# Side-chain swaps in a minibinder for the albicidin resistance protein

The target was the albicidin resistance protein, which protects bacteria from the antibiotic albicidin. Its site comprised several helices and adjoining loops, with aromatic and aliphatic side chains interspersed among charged ones.

Target sequence: MFEKYYTPEQRAQLAKRAEALGEERIREVEAEWPRLMEAVRAEMEKGTDPSAPRVQALARRWEALVEEFTGSDPGIEASLRRMYEQETTVHGINTASVRAMGEYIERALVADREEK

The binder was a 94-residue miniprotein with three helices.

Starting sequence: SEEEREELEELLEALIEEAAEYAQKAQEAGAENSLSMFQFAIFLLQKLQKRLEIVEESDLSEEEKEEKVEELEDQAQDVAAMLLYVVERFEASQ

This is the structural model for those sequences.
Amino acid sequence: MFEKYYTPEQRAQLAKRAEALGEERIREVEAEWPRLMEAVRAEMEKGTDPSAPRVQALARRWEALVEEFTGSDPGIEASLRRMYEQETTVHGINTASVRAMGEYIERALVADREEK
Amino acid sequence: SEEEREELEELLEALIEEAAEYAQKAQEAGAENSLSMFQFAIFLLQKLQKRLEIVEESDLSEEEKEEKVEELEDQAQDVAAMLLYVVERFEASQ
């Protein structure tokens, strides 16, 4: 599968990078992320206001997991938040629900910062 | 460089396509944890795509752009490494 886009040498480098991340940590993420998605989905289905304390807690956990892989850049992050509503196209049906959850989480994070 | 930015853009698109194909397979197999992880990878990669777009359109100096692109490439490789691991585990379970 990756053979279409990665040489055998590049695949070996990815395997070494996975080892450096730690297979144990990746397995922990596999345990954590599905639970987090389900919790976010449940709050969205109930119509919970993104400013609610429990949604705020979910948003911090979500952001922490995301930042573990993508890091944080406050300047770029501010620009990303302004652009979220413009980007709607994603590959097929498998990405729509996660995008909706991400937007809900972003509203929660923005609401937390904008409490004046 | 411009070539490095174009290569990163192509890599991100390819990884998203790969993750989406596996998400479809996981959904069809009822492998809910694998599906969630493929969706996570897609979300992360799309976030990196947006960052790359912002960097390219920015007023940053070429030196600053190269630094940001290098960071983005490193992050893309981390996501790719996670994705490869999850793909191998998913395939072993089928």

Every structure and outcome here reflects how a computational model saw the interface, and none was measured in a laboratory. Each step applied several swaps to the parent sequence, meaning the best binder so far, so outcomes belonged to whole sets of swaps.

## Step 1: K47F/I54E/Q75E/Y85W

The binder bearing K47F/I54E/Q75E/Y85W was predicted to stick to the target about as well as the parent sequence, which was retained. On binder helix 2, Phe47 traded a salt bridge with target Glu77 for packing against target Ile76 and Ser79, while Glu54 replaced broad packing with a hydrogen bond to that serine. On helix 3, Glu75 and Trp85 lacked their predecessors' hydrogen bonds to target Thr70 and Arg27. Gains and losses may have cancelled.

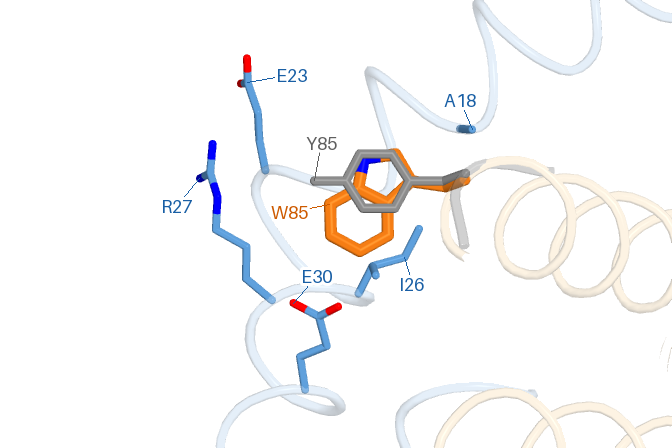
Y85W, with the old side chain gray, the new one orange, and target residues including Ala18, Ile26, Arg27 and Glu30 blue. These views use one predicted model apiece and draw its polar contacts as dashes; the text counts only contacts that most of the models share.

## Step 2: F40T/K50R/Y85K

The modelled interaction of the F40T/K50R/Y85K variant lost strength against the parent sequence. Phe40, on binder helix 2, had nestled among target Val29, Trp33, Leu65 and Phe69; the smaller threonine reached only Trp33, plausibly leaving that hydrophobic patch underfilled. Binder Arg50 hydrogen-bonded to target Tyr84 but approached the like charge of target Arg99, and binder Lys85 lacked tyrosine's bond to target Arg27.

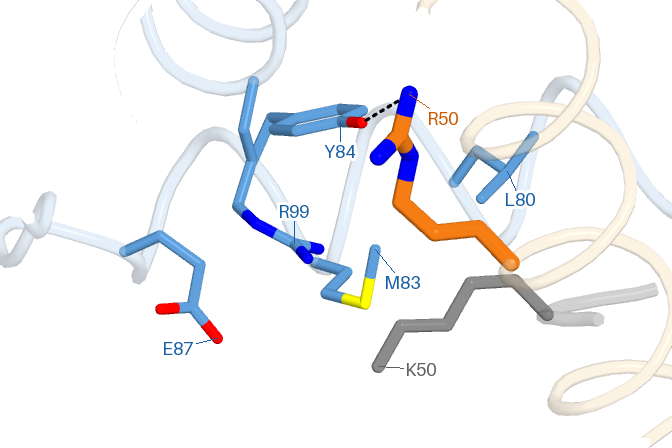
K50R beside target Leu80, Met83, Tyr84 and Arg99.

## Step 3: M37A/D74R/L84V

M37A/D74R/L84V left the binder's predicted hold looser than that of the parent sequence. Shortening binder Met37 removed packing against target Val29 and Trp33. Reversing the charge of Asp74, on binder helix 3, broke its salt bridge with target Arg17. Either loss could have mattered, whereas binder Val84 kept leucine's partners, target Phe2 and Leu14, and added Met1.

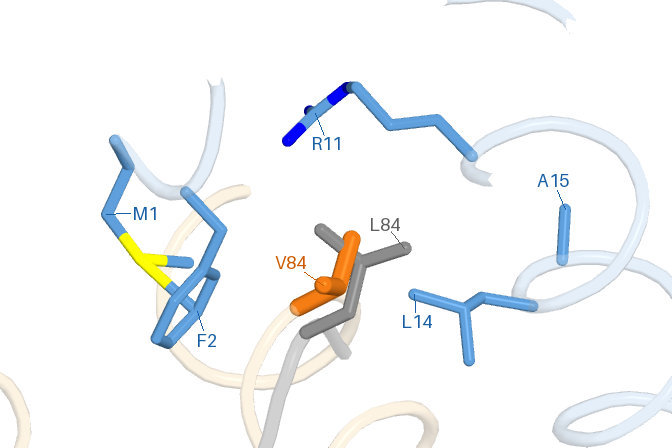
L84V near target Met1, Phe2 and Leu14.

## Step 4: F43Y/K50E/R89K

With F43Y/K50E/R89K, the binder was expected to bind much as before, and the parent sequence stayed. Tyr43, on binder helix 2, preserved the ring's packing and added a hydrogen bond to target Trp62. Binder Glu50 still touched target Leu80, and binder Lys89 maintained the salt bridge to target Glu30. Largely conserved contacts were consistent with the level outcome.

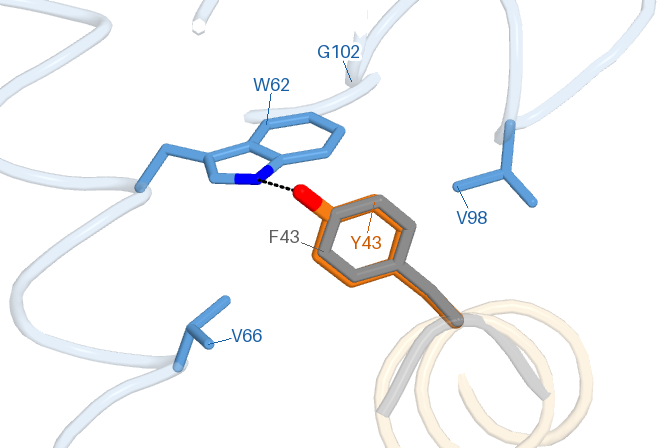
F43Y among target Trp62, Val66, Val98 and Gly102.

## Step 5: N33D/S36Y/I42M

The N33D/S36Y/I42M binder was computed to stick about as well as the parent sequence, and was not carried forward. Along binder helix 2, Tyr36 reached beyond serine's contacts to target Met37 and Glu38, and Met42 extended to target Asn94 and Val98. However, binder Asp33 had no stable partner, and the binder's own Met37 lost target Trp33. Longer side chains brought no evident net benefit.

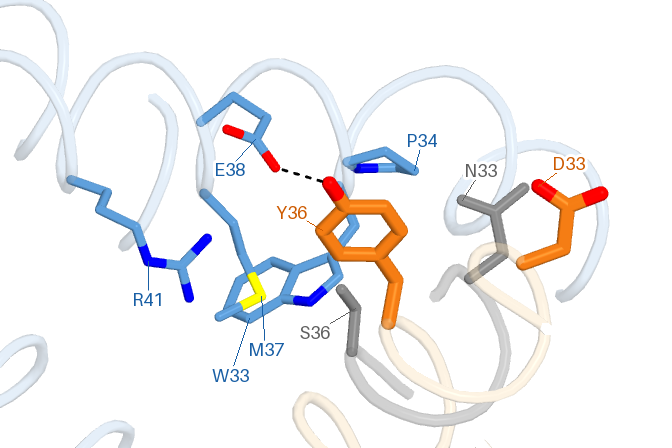
S36Y and N33D beside target Trp33, Pro34, Met37 and Glu38.

## Step 6: N33D/F43Y/L84E/Y85W

The predicted interaction of the N33D/F43Y/L84E/Y85W variant gained strength, making it the new parent sequence. Binder Tyr43 again hydrogen-bonded to target Trp62, and binder Asp33 stayed against target Pro34. On binder helix 3, Trp85 lay against target Glu23 and Ile26, while Glu84 kept target Leu14 but lost Phe2.

Three of these swaps had already appeared in neutral sets. That did not single out L84E, because their companions had also changed, and the contacts offered no clear explanation for the gain.

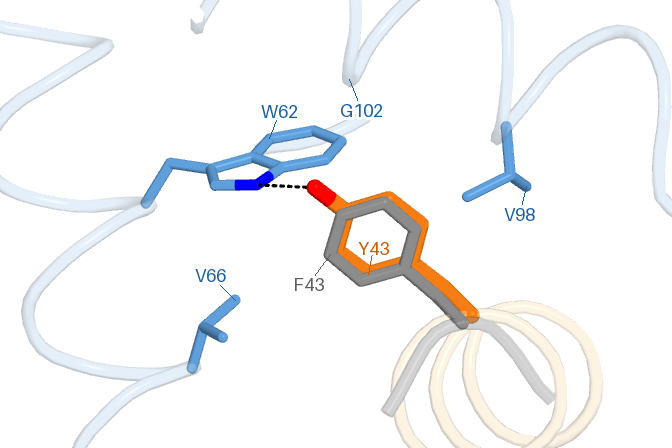
F43Y with target Trp62, Val66, Val98 and Gly102 around it.

## Step 7: Q39R/K68I/D74E/V87T

Q39R/K68I/D74E/V87T loosened the modelled hold relative to the new parent sequence. Binder Arg39 added a hydrogen bond to target Asn94 but sat near positively charged target Arg41. On binder helix 3, Ile68 forfeited the salt bridge to target Asp73, and Thr87, like valine, had no steady partner. Binder Glu74 lost target Arg17 despite keeping its charge, suggesting that this pairing also depended on side-chain length.

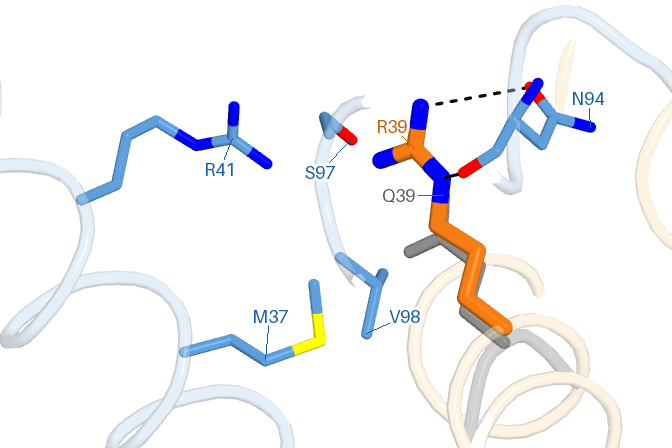
Q39R near target Arg41, Asn94 and Val98.

## Step 8: S36P/M82H/W85Q

Carrying S36P/M82H/W85Q, the binder was predicted to bind less readily than the parent sequence. Binder His82 kept target Phe69 but lost methionine's contact with Ile26, while binder Gln85 touched target Ala18 and Ile26. These more polar side chains may have suited that nonpolar surface poorly. Binder Pro36 retained the backbone hydrogen bond to target Trp33, although proline can strain a helix.

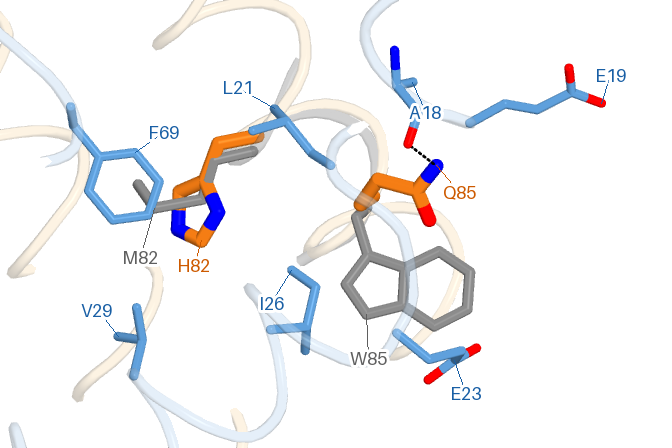
W85Q and M82H facing target Ala18, Glu23, Ile26 and Phe69.

## Step 9: L11Y/Y43W/L44I/K47R

The binder bearing L11Y/Y43W/L44I/K47R was expected to stick less well than the parent sequence. Tyr11, on binder helix 1, gained a hydrogen bond to target Tyr6. On helix 2, Trp43 reached target Tyr84 but lost the bond to Trp62, and Ile44 kept leucine's partners. Binder Arg47 switched salt bridges from target Glu77 to Glu63 and Glu106. These mixed changes did not readily explain the decline.

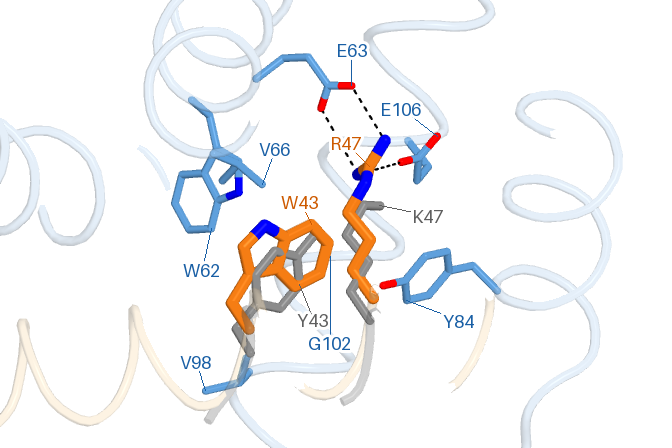
Y43W and K47R among target Trp62, Glu63, Tyr84 and Glu106.

## Step 10: L44D/K47S/Q77T

The computed interaction of the L44D/K47S/Q77T variant lost a great deal of strength against the parent sequence. No reliable bound arrangement emerged, leaving only the old contacts to interpret. Binder Leu44 had rested on target Val66, Phe69 and Thr70, where burying a charged aspartate would probably be costly. The other swaps removed the binder side chains that had paired with target Glu77 and Arg17.

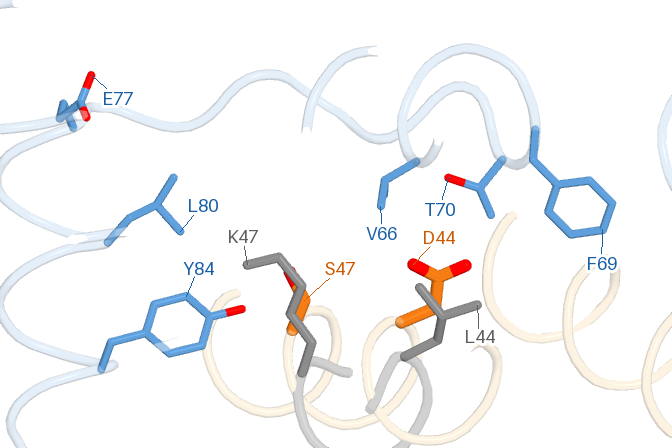
L44D and K47S with target Val66, Phe69, Thr70 and Glu77.

## Step 11: L11I/I42L/K68L/Q75E

L11I/I42L/K68L/Q75E left the predicted grip weaker than that of the parent sequence. Binder Ile11 still met target Tyr6, but binder Leu42 only grazed target Thr95, and the uncharged Leu68 could not form a salt bridge with target Asp73. Binder Glu75 shifted a hydrogen bond from the backbone of target Thr70 to Gly71. Binder Tyr43 also lost its bond to target Trp62, so several small losses may have accumulated.

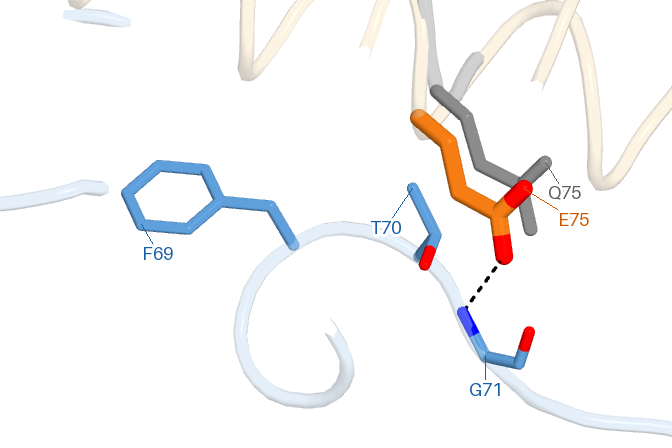
Q75E beside target Phe69, Thr70 and Gly71.

## Step 12: L15S/E17R/K47F/V86T

With L15S/E17R/K47F/V86T, the binder was predicted to bind more readily, and it became the parent sequence. On binder helix 1, Ser15 exchanged packing against target Phe2 for a hydrogen bond to Tyr6, and Arg17 found target Tyr5. Binder Thr86, like valine, merely brushed target Glu30.

Binder Phe47 gave up the salt bridge to target Glu77 and settled against Thr70, Leu80 and Met83, a largely nonpolar surface suited to a ring. K47F had also been in the neutral first step, so any benefit probably depended on its company.

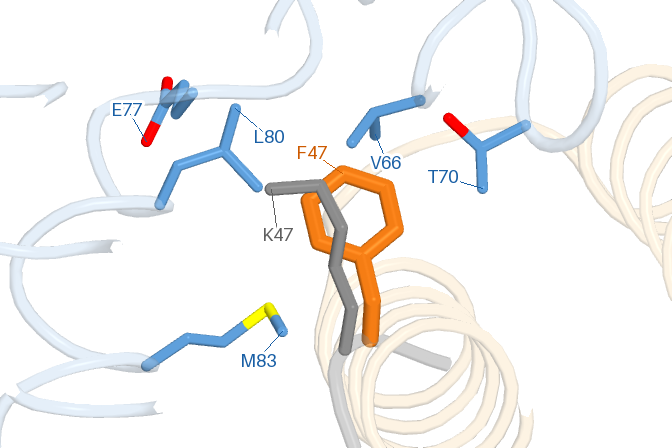
K47F among target Thr70, Glu77, Leu80 and Met83.

## Step 13: L11N/S36I/I54L/Q75R

The L11N/S36I/I54L/Q75R binder was modelled as sticking less well than the updated parent sequence. Binder Asn11 gained a backbone hydrogen bond with target Tyr6, and binder Leu54 added target Ile76. However, binder Ile36 lost the backbone hydrogen bond with target Trp33, and binder Arg75 lacked glutamine's bond to the backbone of target Thr70. Those losses may have outweighed the additions.

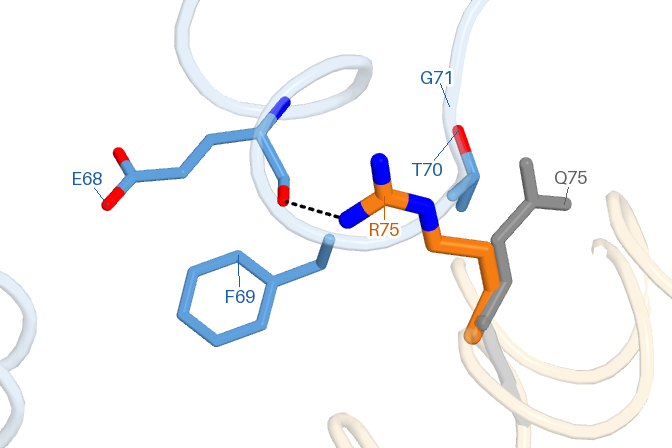
Q75R near target Phe69, Thr70 and Gly71.

## Step 14: R17N/Y22F/F40W/L44F

The predicted interaction of the R17N/Y22F/F40W/L44F variant fell far below that of the parent sequence. On binder helix 1, Asn17 hydrogen-bonded to target His91 and Phe22 leaned on target Met1. On helix 2, Trp40 retained only target Trp33, while Phe44 spread onto target Trp33 and Leu65, former partners of binder Phe40. Enlarging two residues one helical turn apart may have overcrowded their shared patch.

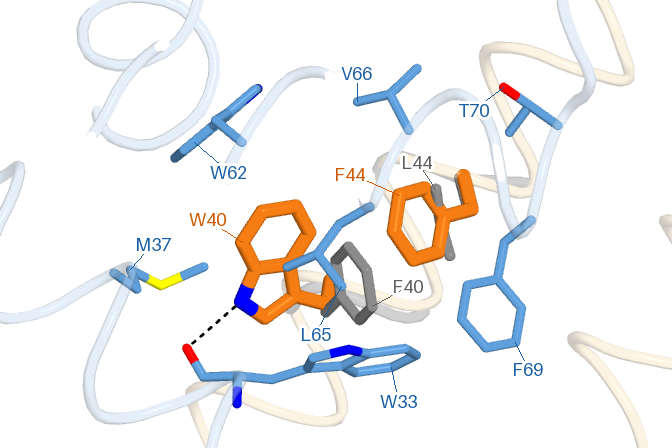
F40W and L44F facing target Trp33, Leu65, Val66 and Phe69.

## Step 15: V79I/E84L/S93R

V79I/E84L/S93R tightened the computed hold, and this variant became the parent sequence. All three swaps lay on binder helix 3. Ile79 kept contact with target Phe69, and the restored Leu84 packed against target Leu14, whereas glutamate had touched Phe2. Arg93 formed a salt bridge with target Glu30 where serine had lacked a partner. Both hydrophobic fit and charge pairing could have helped.

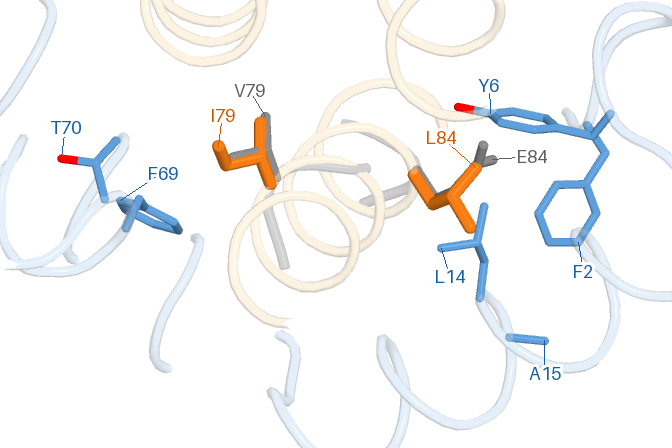
E84L and V79I with target Phe2, Leu14 and Phe69.

## Step 16: F40A/F47A/K50P/L84F

Carrying F40A/F47A/K50P/L84F, the binder was expected to bind less readily than the parent sequence. Binder Ala40 reached only target Trp33, and binder Ala47 had no lasting contact. Pro50 dropped a hydrogen bond to target Gln86 and risked distorting binder helix 2. Binder Phe84 moved from target Leu14 to Phe2 and Ala18, apparently without compensating for the two missing rings.

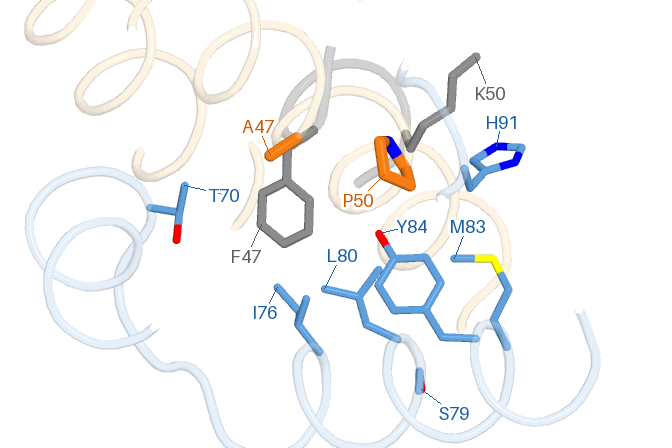
K50P and F47A near target Thr70, Ser79, Leu80, Met83 and His91.

## The resulting design and the target's preferences

The best design came from step 15 and was predicted to bind far better than the start. It carried L15S/E17R/N33D/F43Y/K47F/V79I/Y85W/V86T/S93R, with position 84 returned to leucine.

Final sequence: SEEEREELEELLEASIREAAEYAQKAQEAGAEDSLSMFQFAIYLLQFLQKRLEIVEESDLSEEEKEEKVEELEDQAQDIAAMLLWTVERFEARQ

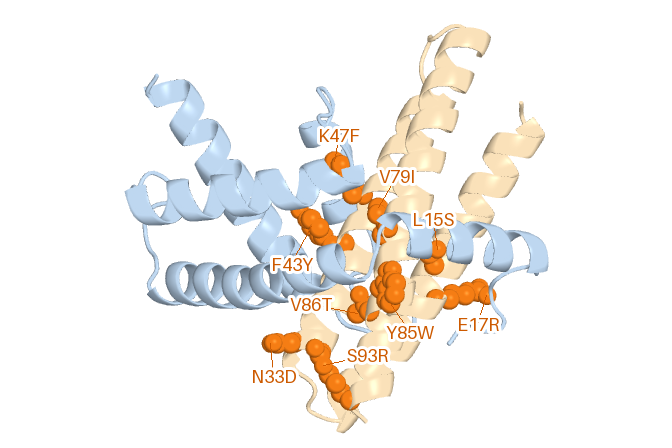
The final complex, with the target pale blue, the binder pale orange, and side chains differing from the start as orange spheres.

The predictions favored a closely fitted hydrophobic face on binder helix 2. Phe40 and Leu44 covered the patch around target Trp33 and Phe69, Tyr43 met target Trp62 and Val98, and Phe47 lay against target Leu80 and Met83. On binder helix 3, they favored nonpolar side chains at 79, 82 and 84 and an aromatic ring at 85.

Around that core, the preferred designs used specific polar partners: binder Asp74 and Asp78 for target Arg17, binder Arg89 and Arg93 for target Glu30, and binder Arg51 and Gln75 for the backbone of target Thr70. Binder Ser15 and Ser36 made hydrogen bonds with target Tyr6 and Trp33, respectively.

Although no swap was tested alone, the predictions argued against shrinking or enlarging binder Phe40, placing a charge or a ring at 44, replacing Asp74, or introducing proline into helix 2.